Shaping a minibinder for a bacterial Knr4/Smi1-like domain-containing protein

The site on this bacterial Knr4/Smi1-like domain-containing protein posed a mixed chemical problem. Phenylalanines, prolines and leucines offered nonpolar surface, but among them lay aspartates and glutamates, whose charges are costly to bury without a partner.

Target sequence: MTNWVDGAIDDPRPASDTAVRQAEDELEVSLPSEFLAVARVHQGAAPVPAGIDLPNGFSTAVDHLLHFEDSPFVSNIVAAIFPLLDVLDEGIIPFAADVGGDFFCFDYRADTNHPSIAFWSVDWGVVPLAPNFATFLDMLRA

The starting binder had 65 residues and met the site with two helices and the loop between them.

Starting sequence: MRREREELLGRLAEGQERIEDIYRLAAERSGSASYEDVFSDSDIEEFLEVFQEMREILKEIRRLR

The predicted pose of the binder on its target:
């Protein structure tokens, strides 16, 4: 069971339906309902536990989920695309930042309705992690 | 069409640099360690304008595919 604490936003407010739909339109995807159940309610939240082992032998941690607010602070889910647009394959959509400044992403390339989970970094590209968001959360540990 | 897309990508990169400049200049003005406390109302307004422009640029990039 994953607990969620405040992360990128102090005292966050739930995202409106309009904000979520706008982000989905701009990202050109339908975000998984399991992700939205957390991310739109606990905007910018951090999971406890947050650690995760990568299949390449390295470890990292989830720092926070990306959010839907138009904030001057980085972490908006659409804004995360801007610096990555020319290096990120289509269908790879960041949804959380790791502690190192890289991203956990939904990977829609095999199934636009049921994205898998991957880690992305400039060093390694797309590193597959899990078949869905719920399984990804089960991988988190101290 | 490739030239238009590359021009838009360049404008998006310029927007990202502008956002980073807003952060940097605000921090320099205040000398504060907290970025949240250093932004003026005009800094926030400029950020929102640039962010909205970047969202429109993204929309246009998508349209040209």
């Amino acid at each position: 069971m994953t607990n969620w604490v405040d992360g990128a936003i102090d005292d966050p407010r739930p995202a409106s339906d309009t904000a979520v739909r706008q982000a989905e339109d701009e990202l050109e995807v339908s975000l998984p309902s399991e992700f939205l159940a957390v991310a739109r309610v606990h905007q910018g939240a951090a999971p406890v536990p947050a650690g995760i082992d990568l299949p390449n032998g390295f470890s990292t941690a989830v720092d926070h989920l990306l959010h839907f607010e138009d904030s001057p602070f980085v972490s908006n889910i659409v804004a995360a695309i801007f610096p990555l647009l020319d290096v990120l394959d289509e269908g790879i959509i960041p949804f959380a930042a790791d502690v190192g400044g890289d991203f956990f992403c939904f990977d829609y390339r095999a199934d636009t309705n049921h994205p898998s989970i991957a880690f992305w970094s400039v060093d390694w590209g797309v590193v597959p992690l899990a078949p869905n968001f719920a399984t990804f959360l089960d991988m988190l540990r101290a | 069409m490739r030239r238009e897309r590359e021009e838009l990508l360049g404008r998006l990169a310029e927007g990202q640099e502008r956002i980073e400049d807003i952060y940097r200049l605000a921090a320099e003005r205040s000398g504060s360690a907290s970025y949240e406390d250093v932004f003026s109302d005009s800094d926030i307004e400029e950020f929102l304008e640039v962010f909205q422009e970047m969202r429109e640029i993204l929309k246009e990039i998508r349209r040209l595919r």

All structures and shifts in binding came from computation, not measurement. Each step added mutations to the best design so far, called the template.

1. I44L, F47W and L58A altered the binder's second helix, where I44 had touched target P72, F47 target S71 and P72, and L58 target F82 and L85. The variant was predicted to bind more weakly than the template. L44 kept its contact and W47 also reached target D70, but A58 lost target L85. Shortening the leucine may have cost more than the larger ring supplied.

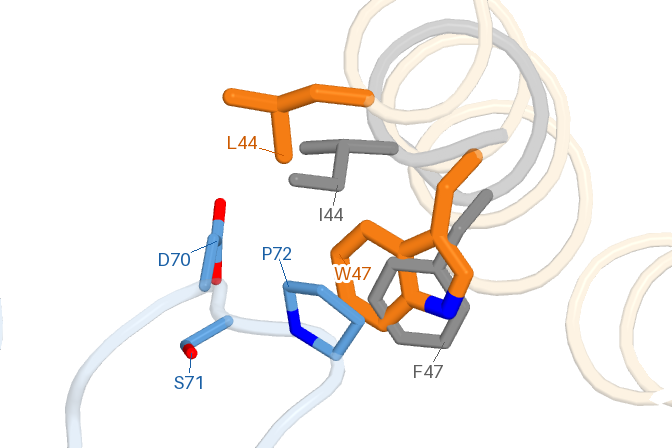
F47W and I44L beside target D70, S71 and P72, with old side chains in gray, new ones in orange and target residues in blue. Throughout, dashed lines are the polar contacts of just the one model drawn; the text goes by what most predictions agree on, which may be fewer bonds.

2. Q16L, E17D and Y23P in the first helix accompanied E36R in the loop. Q16 had touched target P83, E17 had no lasting partner, Y23 had hydrogen-bonded to the target backbone at P72 and V74, and E36 had lain against target F73, near D10. This combination came out behind in the prediction. L16 added target F82 and R36 formed a salt bridge with target D10, but P23 lost contact. Proline removed the hydrogen bonding and probably disturbed the helix.

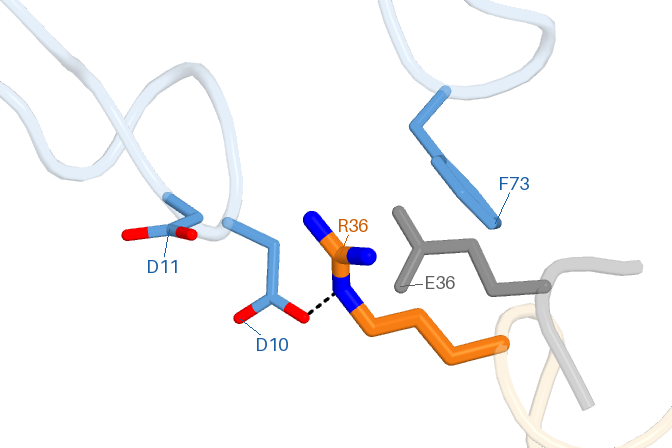
E36R with target D10, D11 and F73.

3. Y23F removed the hydroxyl from the backbone-binding tyrosine, M54E replaced a methionine resting on target F82, and R62H replaced an arginine paired with target E28. Together they were predicted to diminish binding greatly. No reliable arrangement of the complex emerged. A lost hydrogen-bond donor and a charge beside an aromatic ring were both plausible causes.

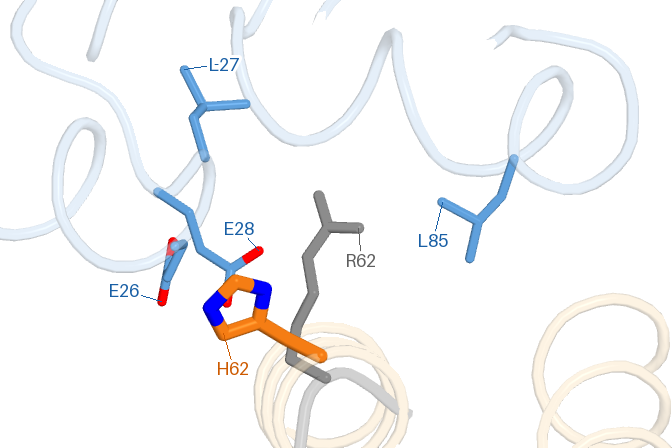
R62H, laid onto the template's pose, with target E26, L27, E28 and L85.

4. Y23M and F47N replaced aromatic rings lying against target P72, while R62M changed the partner of target E28. Weaker binding was predicted. M62 touched target L27 and E28 without a salt bridge, N47 lost target S71, and M23 only grazed target P72. A looser hold on that target loop probably contributed.

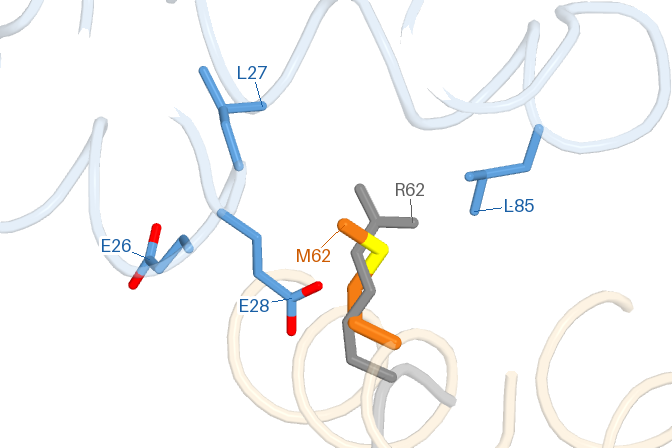
R62M with target E26, L27, E28 and L85.

5. F51Y added a hydroxyl to a ring set among target D70, N76, A79 and F82. L58H replaced the leucine on target F82 and L85, and R65N the terminal arginine paired with target E28 and E90. The variant came out far behind in the prediction. Its placement was uncertain, although added polarity at nonpolar contacts and the loss of a complementary charge could each have hurt.

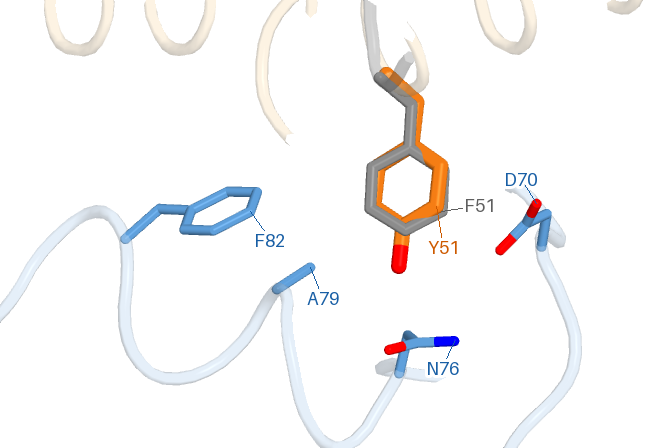
F51Y with target D70, N76, A79 and F82.

6. E17D, away from the interface, was combined with Y23I, F51L and M54A. Y23 had held the target backbone, while F51 and M54 had both met target F82. These mutations were predicted to diminish binding. L51 and A54 still reached that ring, but L51 lost target N76 and A79, and I23 merely brushed target P72. Thinner packing and the missing tyrosine hydrogen bonds offered likely explanations.

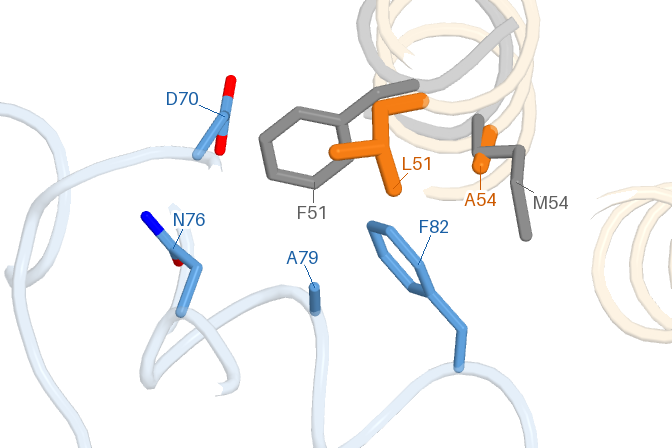
F51L and M54A with target D70, N76, A79 and F82.

7. L12M, Y23H and L48F changed residues that had touched, respectively, target F82 and L85, target P72 and V74, and target D70. The variant came out about level in the prediction, and the template was retained. M12 and F48 kept the same partners, and H23 hydrogen-bonded to the backbone of target P72. Histidine, another ring bearing a donor, apparently could stand in for tyrosine.

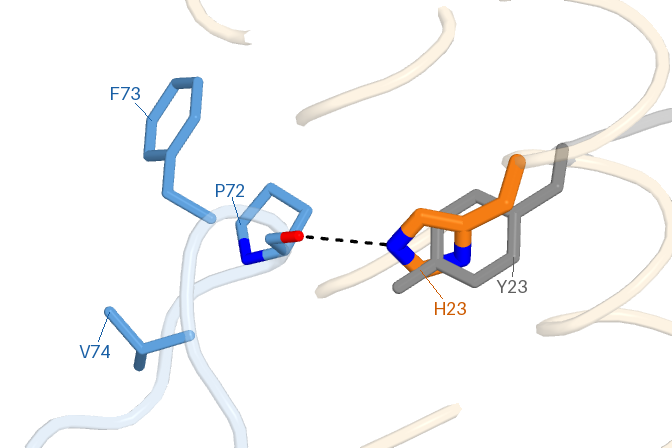
Y23H with target P72, F73 and V74.

8. E36Y, F47S, F51Y and R62L were made together. E36 had touched target F73, F47 target S71 and P72, F51 the patch around target A79, and R62 target E28. The design was predicted to bind much more weakly. It could not be placed reliably, as in the earlier step containing F51Y. Tyrosine may have fitted poorly there, but that mutation was never tested alone.

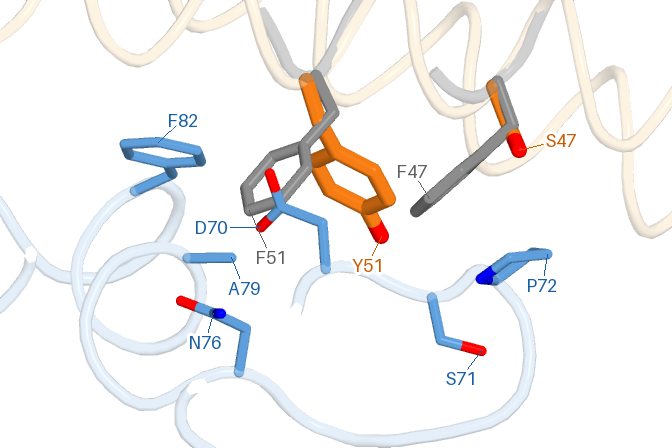
F51Y and F47S with target D70, S71, P72, N76, A79 and F82.

9. F47W enlarged the ring on target S71 and P72, F51D replaced the ring between target D70 and F82, and R62F replaced the arginine paired with target E28. The set was predicted to boost binding and became the template. W47 added target D70, F62 lay against target L27 and E28, and binder R55 gained a hydrogen bond to target N76 and contact with target V78. These gains perhaps outweighed the repulsion expected from placing D51 near target D70.

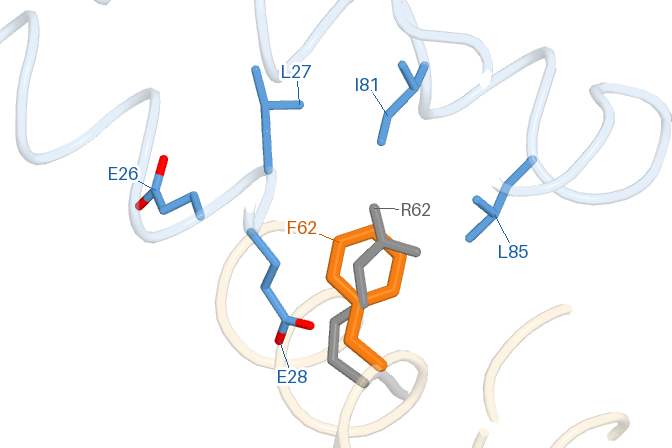
R62F with target E26, L27, E28, I81 and L85.

10. Y35V changed a loop residue that had skimmed target F73, and F62K replaced the new ring on target L27 and E28. R55I removed an arginine that had formed salt bridges with target E26 and D70 besides bonding to N76. Binding was predicted to diminish sharply. V35 touched target F73, but K62 lost target L27, and I55 merely rested against target E26. Losing the arginine's polar network was probably a major cost.

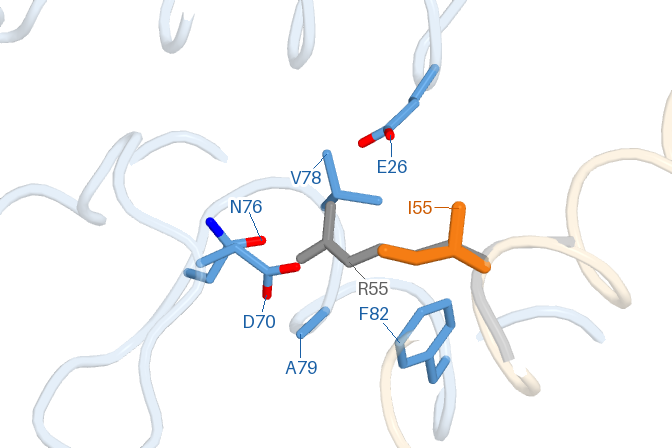
R55I with target E26, D70, N76, V78, A79 and F82.

11. L12F and L58A changed leucines that had shared target F82 and L85, E36D shortened a side chain on target F73, and R55S replaced the arginine spanning target E26 and D70. The prediction put this variant far behind, with no dependable model of the complex. Serine presumably could not replace the salt bridges, nor alanine the leucine's nonpolar surface.

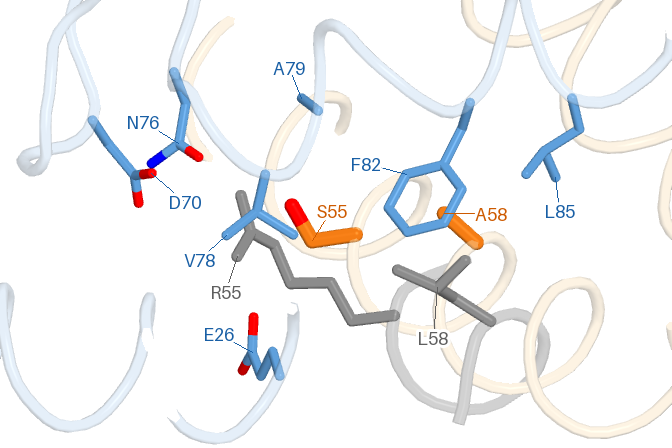
R55S and L58A with target E26, D70, N76, V78, A79, F82 and L85.

12. Q16L, L25E, V38A and I44V were introduced together. In the template, Q16 had touched target P83 and I44 target F73, while L25 and V38 had no persistent partners. The variant was predicted to bind more tightly and became the template. L16 covered target F82 as well as P83, whereas V44 scarcely reached target F73. Leucine plausibly suited its nonpolar neighbors better than glutamine, although it had not rescued the combination in step 2.

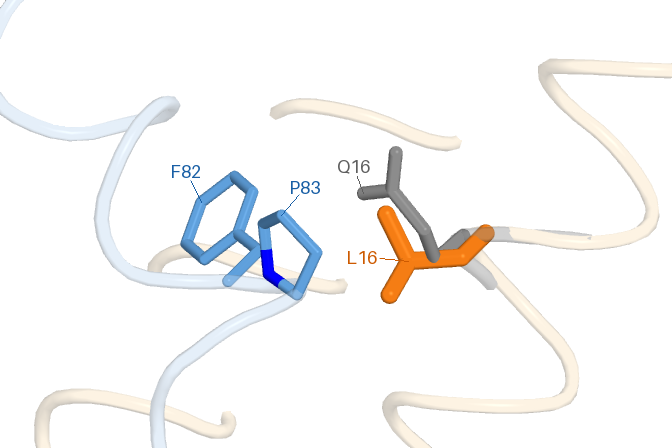
Q16L with target F82 and P83.

13. Y35D, E36R and F39M changed binder loop residues that had all touched target F73, with F39 also meeting target P72. Predicted binding hardly moved, and the template stood. The replacements kept those contacts, and R36 formed no salt bridge with target D10 this time. This loop seemed tolerant of varied side chains.

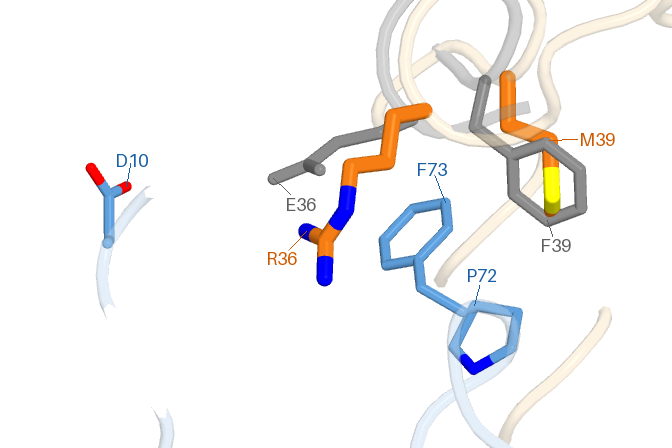
E36R and F39M with target D10, P72 and F73.

14. L16V shortened the leucine on target F82 and P83, D51T removed the charge near target D70, and F62A removed the ring on target L27 and E28. Much weaker binding was predicted. V16 kept its partners, but T51 made only glancing contact with target D70 and F82, as did A62 with target E28. Lost packing may have outweighed any relief of repulsion, and valine and threonine also tend to destabilize helices.

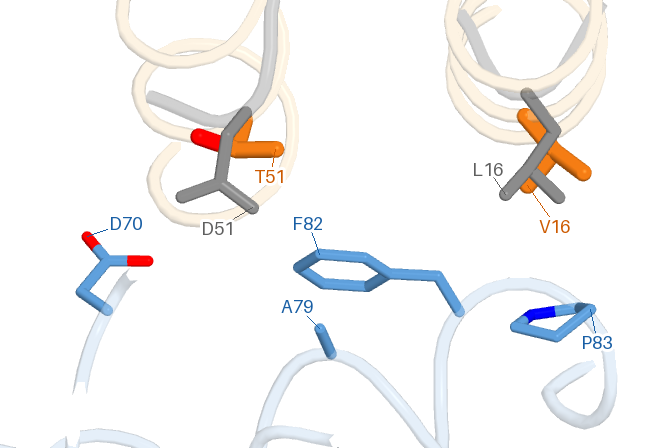
L16V and D51T with target D70, A79, F82 and P83.

15. L12M changed the leucine on target F82 and L85, while A27K in the first helix and A33G in the loop replaced alanines lacking stable target contacts. This design came out ahead in the prediction and became the template. M12 kept the same partners, K27 and G33 gained none, and binder I61 lost target L85. The contacts did not explain the improvement.

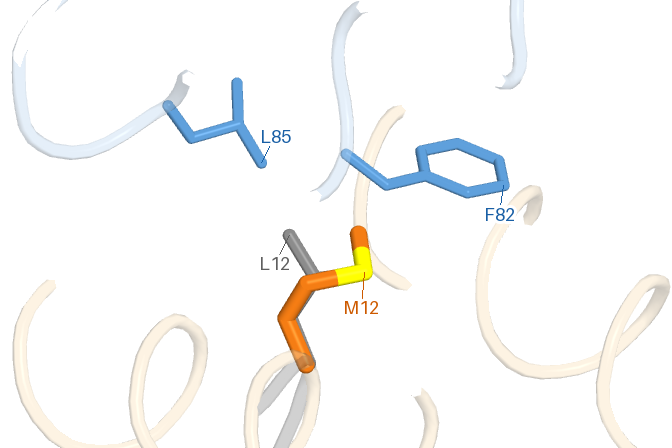
L12M with target F82 and L85.

16. Y23K replaced the tyrosine bonded to the backbone of target P72, W47F shrank the ring across target D70, S71 and P72, and D51L replaced the aspartate near target D70. The mutations were predicted to diminish binding. L51 touched target D70 and F82, but F47 lost target D70, and K23 found no steady partner. Weaker attachment to the target loop was again a likely cause.

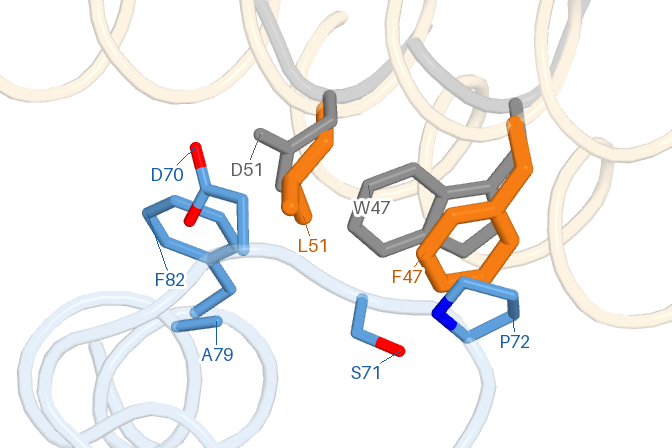
W47F and D51L with target D70, S71, P72, A79 and F82.

The best design was the template from step 15, which was predicted to bind far more tightly than the starting binder. It carried L12M, Q16L, L25E, A27K, A33G, V38A, I44V, F47W, F51D and R62F.

Final sequence: MRREREELLGRMAEGLERIEDIYREAKERSGSGSYEDAFSDSDVEEWLEVDQEMREILKEIFRLR

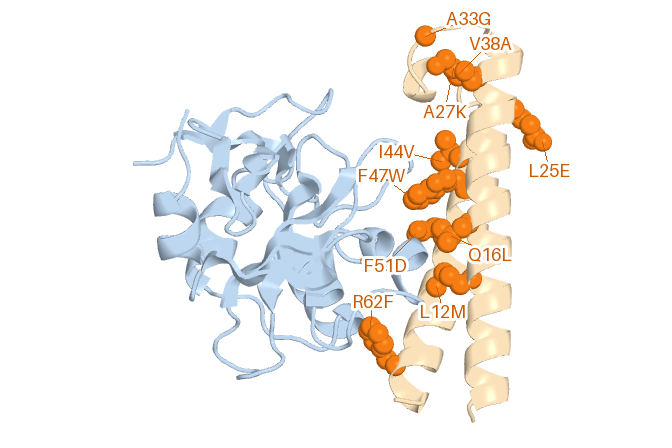
The final complex, with the target in pale blue, the binder in pale orange and side chains that differ from the start as orange spheres.

The predictions favored nonpolar side chains over target F82, P83 and L85, supplied by binder L9, M12, L16, M54 and L58. At target P72, they favored a ring able to donate a hydrogen bond from binder position 23, either tyrosine or apparently histidine. Aromatic bulk also featured in the best design, with W47 across target D70 to P72 and F62 against target L27 and E28. Arginines matched the acidic groups, R55 pairing with target E26 and D70, and R65 with target E28 and E90. Aspartate was accepted at binder position 51 despite the nearby like charge, and the loop facing target F73 tolerated variety.

The predictions disfavored combinations that removed binder R55, put alanine or histidine at 58 or tyrosine at 51, replaced F62 with alanine or lysine, or stripped position 23 of its hydrogen-bonding ring. Because every step combined several mutations, each preference remained an inference.